A ridge of tryptophan, leucine and phenylalanine side chains runs across one face of a chalcone isomerase domain-containing protein from Aeromonadaceae. Together with a neighboring helix and arginines in nearby loops, it forms the target surface that our 84-residue minibinder covers.

The target sequence: MKKFCCLLLLLVSQAWASPVSDLTLVGQGKMSWLFWDLYHARFYSEDGRYQANRFPQALSLRYQRNIDKEDLLTATVKEWQRLGVSWKPEWPEQLERLWPSVRTNDELVLRVDENGTSRFYFNWRLLGSIEDPAFAPAFLAIWLSTDSRDPALTRQLKGG

The starting binder: MKLSLAEIKELLKKAVEAYKEGKIKEFKKFVKAFVKAKENAEDDSEELEEIDNEMFMYIYLNGIDVSDVDEDVDDDDVNDLLNQ

The predicted pose of the binder on its target:
């Protein structure tokens, strides 16, 4: 009976692992300009290698500033526009319903499943999903495109 | 040289005005001065942090490339910028 109870505790402890616990870190870096820090970013894949659109993948952002969700949405759409990424009007509306405002040390994770479904987690709590398989490549391009705002961070995230 | 909160806020205002007028080099000079003034400030008040965040969010939301902004600026340059 005591051995069985210990085994049950081990099984339960696996149930609250992070949304990236089954993935391998590819790379990480910090988004900073001058003396301003925005977030610490980590990128994950199944085998720890970057391959475009080879899912599952995850991007973790741990914020170093307070940012209202309206500003997160504005920045996302402006980055899509700057990159010339095809994006759909329903995506900002879906994000508005999913995303909270963030504070310093809050973590927002995008996890992309094998089928291309995007799931957002806030401090390890599932917020919801975006089923459209076109969303994840468009969103990840903000950090992973060769035309990103921070090419040094992009190289770090890709394992370079 | 230490600037007052009002002077630091004036640098932010002038930076935003320069950017709206398409004066990108002038904008970057105001950003340089702002960073120096913030680094030299001994005041860590909530008001100063709000001004700091406003400058950051302006750069962030407008997608402004500041990677070429050099933080080296002398006190005479800061005074000239404030008196424009």
């Amino acid at each position: 009976m005591k051995k069985f109870c210990c085994l049950l505790l081990l099984l339960v402890s696996q149930a609250w692992a992070s949304p990236v616990s089954d993935l391998t870190l590819v790379g990480q870096g910090k988004m900073s300009w001058l003396f301003w820090d925005l977030y610490h970013a980590r990128f994950y894949s199944e085998d720890g290698r970057y391959q475009a659109n080879r899912f599952p993948q995850a991007l973790s952002l741990r914020y170093q500033r307070n940012i209202d969700k309206e500003d997160l949405l504005t920045a996302t759409v402006k980055e899509w526009q700057r990159l010339g990424v095809s994006w759909k009007p329903e995506w900002p509306e879906q994000l508005e319903r999913l995303w909270p405002s963030v504070r310093t040390n809050d973590e927002l994770v995008l996890r992309v499943d094998e089928n291309g479904t995007s799931r957002f987690y806030f401090n390890w709590r599932l917020l919801g999903s975006i089923e459209d398989p076109a969303f994840a490549p468009a969103f990840l391009a903000i950090w992973l495109s060769t035309d990103s705002r921070d090419p040094a961070l992009t190289r770090q995230l890709k394992g370079g | 040289m230490k600037l007052s909160l009002a002077e630091i806020k004036e640098l932010l205002k002038k930076a935003v005005e320069a950017y709206k007028e398409g004066k990108i080099k002038e904008f970057k000079k105001f950003v340089k001065a702002f960073v120096k003034a913030k680094e030299n400030a001994e005041d860590d008040s909530e008001e100063l942090e709000e001004i700091d965040n406003e400058m950051f969010m302006y750069i962030y939301l407008n997608g402004i490339d500041v990677s070429d902004v050099d933080e080296d600026v002398d006190d005479d340059d800061v005074n000239d910028l404030l008196n424009q």

In the starting model, the binder's second helix lies against target L34, F35 and W36. Its third helix reaches from target W33 and W36 across to D71 and K78, and its fourth touches target W33 and L34. All structures and binding effects here are computed, and none has been tested experimentally.

The first design combines D52→W, G63→R and E71→V. Binder D52, in the third helix, rests against target W36, hydrogen-bonds to it and forms a salt bridge with target R65. In the binder's loops, G63 grazes target R149 and E71 has no steady partner. When it comes to this trio, predicted binding gets far worse, and the model finds no reliable placement. Trading the aspartate's polar bonds for a bulky ring is a plausible cause, but any of the replacements could contribute.

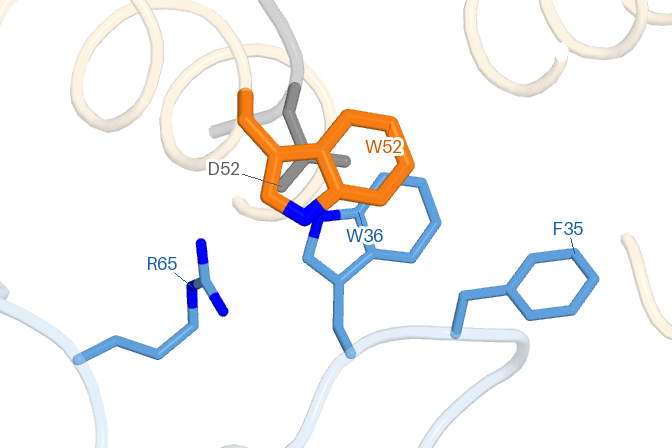
D52→W beside target F35, W36 and R65, with the old side chain in gray, the new one in orange and target residues in blue. Throughout, dashed lines are the polar contacts of just the one model drawn; a bond that most other predictions lack is treated as absent in the text.

L61→S changes a third-helix leucine that leans on target D71 and T74 and makes a backbone hydrogen bond to target K78. Incorporating it is expected to leave affinity about the same, so the starting design stays. The serine hydrogen-bonds to target D71, which may offset the lost contacts.

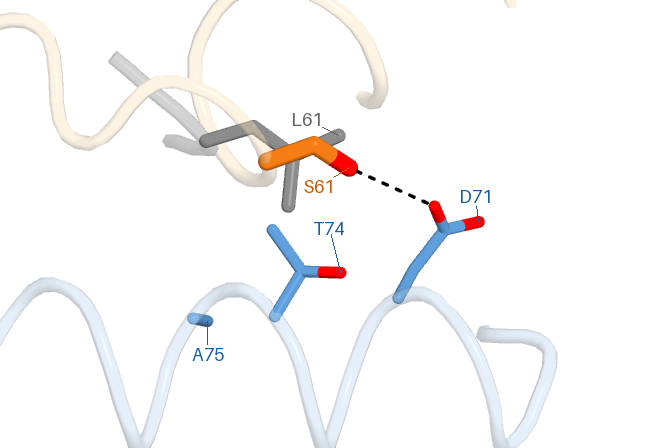
L61→S beside target D71, T74 and A75.

I59→S replaces a third-helix isoleucine nestled against target W33 and W36. In simulations of the complex, this variant is predicted to bind less favorably than the best design so far and is set aside. The serine only brushes the tryptophans, and binder V35 and K38 lose ridge contacts, although binder Y60 gains target R149. In this setting, the smaller side chain seems to loosen the hold on the ridge.

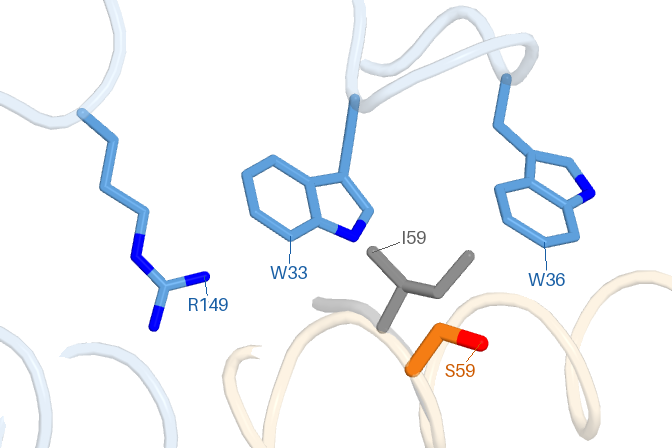
I59→S beside target W33, W36 and R149.

Next come D52→R, I59→L and I64→R. The aspartate bonds to target W36 and R65, I59 touches both ridge tryptophans, and loop residue I64 makes a backbone hydrogen bond to target R149. With these replacements, modeled binding gets much worse, and no dependable pose emerges. New positive charges near target R65 and R149 may be repelled, though the individual effects can't be separated.

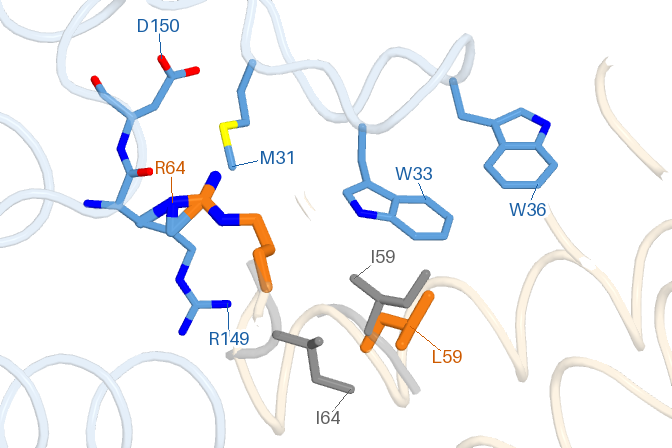
I64→R and I59→L among target M31, W33, W36, R149 and D150.

Back on the starting design, V31→Y enlarges a second-helix residue that touches target W36. Incorporating it is predicted to reduce affinity, so it is not kept. The tyrosine still meets W36, but the binder shifts: its F34 loses target W36 and its V35 loses target L34 and F35, while its Y60 gains target R149. Making room for the ring here apparently costs the neighbors their packing.

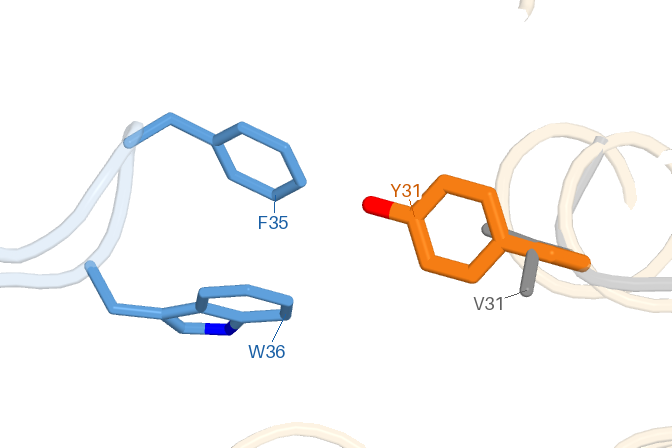
V31→Y beside target F35 and W36, with the old binder laid onto the new pose.

V35→P, I59→T and V66→P alter three helices at once. Binder V35 touches target L34, F35 and W36, I59 touches the tryptophans, and V66 touches target W33 and L34. In simulations, this variant is predicted to bind about as favorably as the best design so far, which stays in place. T59 and P66 keep their predecessors' partners, while P35 keeps only F35. Binder F34, K38 and E39 lose ridge contacts and Y60 gains target R149, suggesting that some second-helix packing is dispensable.

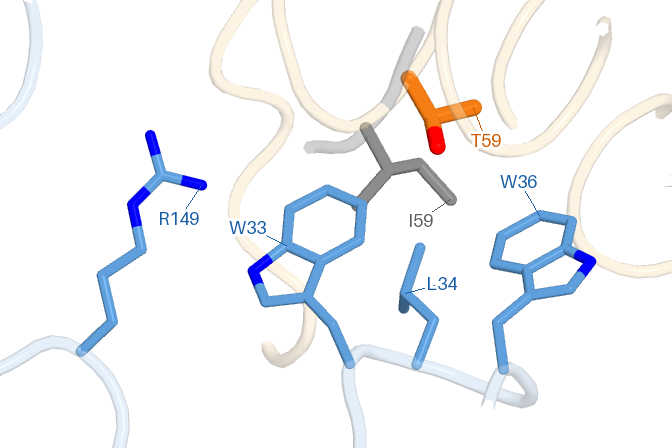
I59→T beside target W33, L34, W36 and R149.

G63→P replaces the loop glycine that just grazes target R149. Now, when it comes to this replacement, predicted binding gets better, and it is carried forward. The proline settles against R149, and binder I59 gains a backbone hydrogen bond to the same arginine. Proline offers a nonpolar ring and restricts the backbone, so it probably both adds contact and steadies the loop.

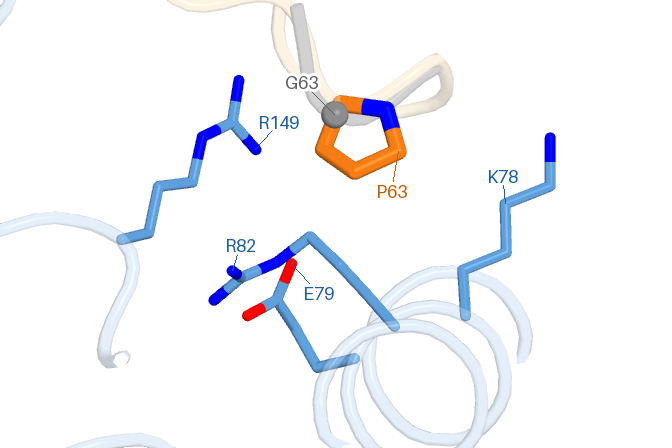
G63→P beside target K78, E79, R82 and R149.

On that background come E39→D, F56→L and I64→F. In the starting model, binder E39 touches target F35, F56 sits among target W33, W36, L38 and R65, and I64 bonds to target R149. Incorporating the three is expected to lower affinity, and they are dropped. D39 and F64 have no steady partners, and L56 loses R65. The binder shifts, gaining contacts through its E46 and E49 but losing ridge contacts at its F34 and V35. Leucine may fill the phenylalanine's space poorly, though this design doesn't isolate that effect.

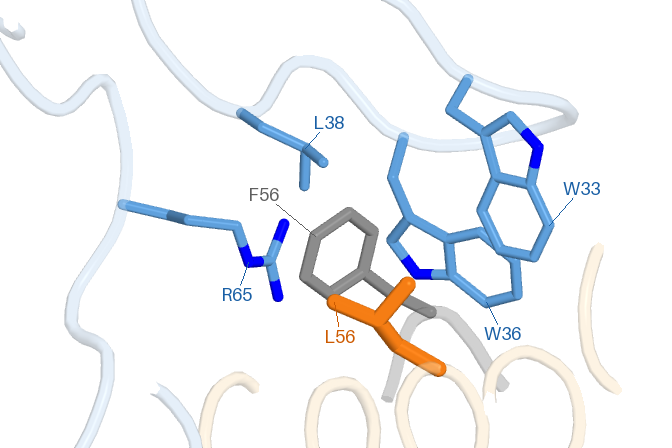
F56→L beside target W33, W36, L38 and R65.

Another design adds V31→Y, I59→S and V66→A to the P63 binder. There, V31 only skims target L34 and W36, I59 touches the tryptophans and bonds to target R149, and V66 rests on target W33 and L34. In simulations, the variant is predicted to bind more favorably than the best design so far and takes its place.

Y31 now lies against target F35 and W36 and hydrogen-bonds to W36. S59 hydrogen-bonds to target W33 through backbone and side chain, while A66 hardly reaches the ridge. Binder F27 and K28 gain ridge contacts as binder F34 and V35 lose some. V31→Y and I59→S each hurt the prediction alone, so context matters. Perhaps the smaller side chains let the binder settle in a way that suits the tyrosine, and P63 may also play a part.

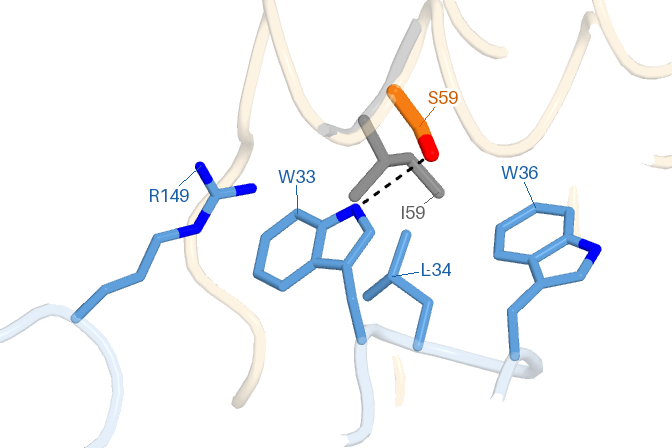
I59→S beside target W33, L34, W36 and R149.

From this new base come Y60→H, L61→F and I64→Y. Binder Y60 lies among target W33, L38, A75 and R149, with a backbone hydrogen bond to the arginine. L61 contacts target T74, A75 and K78, and I64 now only brushes target W33. For this combination, computed binding gets far worse, with no convincing docked arrangement. Histidine may be too small and polar to stand in for the tyrosine, or the other new rings may crowd the interface.

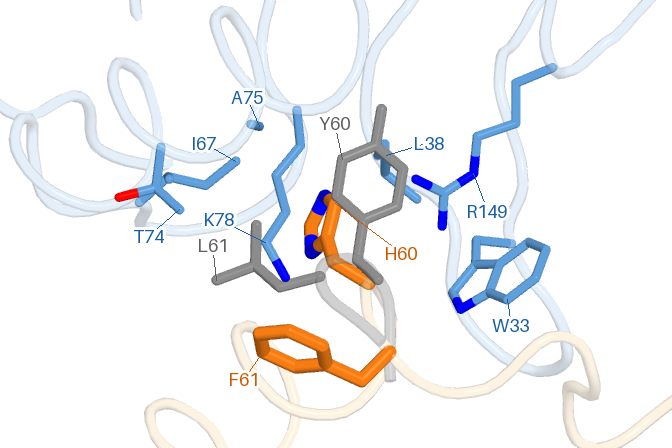
Y60→H and L61→F, laid onto the earlier design's pose, near target W33, L38, T74, A75, K78 and R149.

V69→I lengthens a fourth-helix valine that touches target L34 and F35. Incorporating it is predicted to make little difference to affinity, so the valine stays. The isoleucine touches only L34, and its extra carbon seems to offer no advantage.

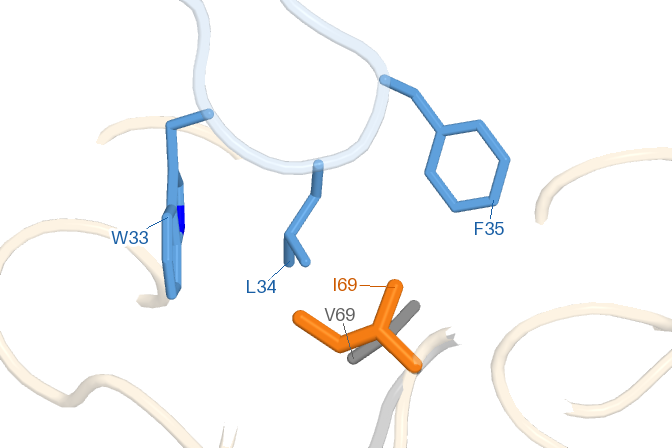
V69→I beside target W33, L34 and F35.

F56→Y, Y60→H and L61→H all fall in the third helix. Binder F56 is surrounded by target W33, W36, L38, R65 and I67, Y60 spans from the ridge to target A75 and R149, and L61 meets the target helix. In simulations, this variant's computed binding is far less favorable than that of the best design so far, and its placement is uncertain. Each replacement adds polarity where side chains pack together, a possible shared cause.

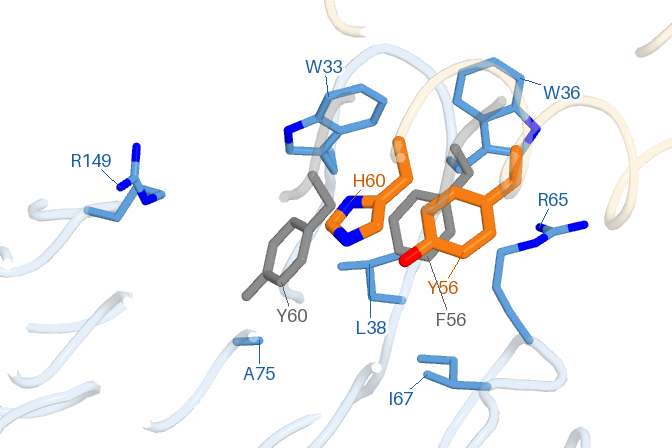
F56→Y and Y60→H among target W33, W36, L38, R65, I67, A75 and R149.

Y60→E changes only the tyrosine that touches target W33, L38, A75 and R149. Here, predicted binding gets much worse, leaving no trustworthy pose. Despite the nearby arginine, glutamate probably can't make up for the ring's broad contact, and burying its charge would be costly.

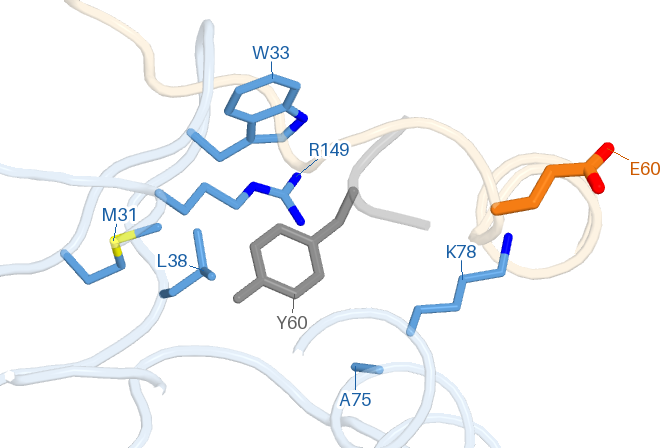
Y60→E, laid onto the earlier design's pose, near target M31, W33, L38, A75, K78 and R149.

L12→K changes a first-helix leucine with no steady target contact. Incorporating it is expected to leave affinity roughly unchanged, and it is not adopted. The lysine finds no partner either, presumably because this position lies away from the interface.

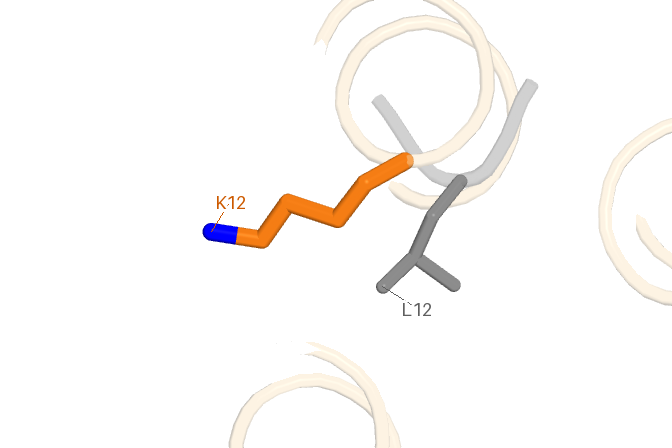
L12→K, with no target residue close enough to be drawn.

F56→K replaces the phenylalanine enclosed by target W33, W36, L38, R65 and I67. In simulations, this variant is predicted to bind far less favorably than the best design so far, and the model cannot place it with confidence. The likely reason is that lysine removes aromatic packing and brings a positive charge into a greasy spot beside an arginine.

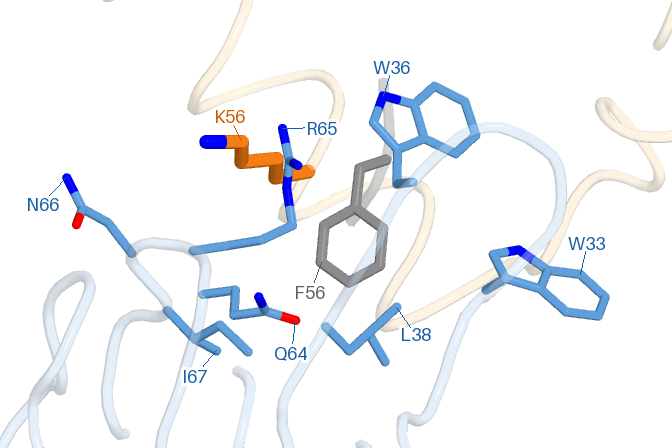
F56→K, laid onto the earlier design's pose, near target W33, W36, L38, R65 and I67.

The best design overall carries V31→Y, I59→S, G63→P and V66→A. It has a confidently modeled interface and is predicted to bind far better than the start.

Its sequence: MKLSLAEIKELLKKAVEAYKEGKIKEFKKFYKAFVKAKENAEDDSEELEEIDNEMFMYSYLNPIDASDVDEDVDDDDVNDLLNQ

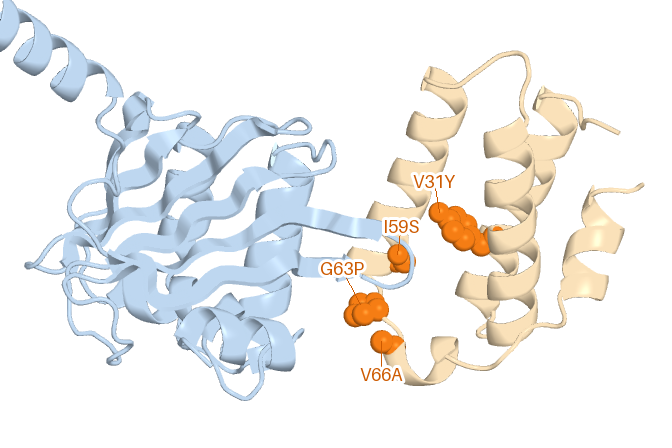
The whole final complex, with the target in pale blue, the binder in pale orange and the side chains that differ from the start as orange spheres.

So what does this target want? The predictions favor an aromatic core of binder F56 and Y60 against target W33, L38 and their neighbors. Around it, binder D52 and N53 supply hydrogen bonds to target W36 and R65, and a proline at binder position 63 meets target R149. Binder F27 and V69 cover target L34 and F35 with nonpolar surface. Position 69 also accepts isoleucine, and position 61 tolerates serine in the starting design.

Along the ridge, the predictions favor binder Y31 and S59 hydrogen-bonding to the tryptophans, a benefit seen only when they come together with A66 and P63. They argue against making either replacement alone, and strongly against lysine at binder position 56 or glutamate at 60. Histidine at 60 and bulky or positive side chains at 52 also look best avoided, though that evidence comes only from combined replacements.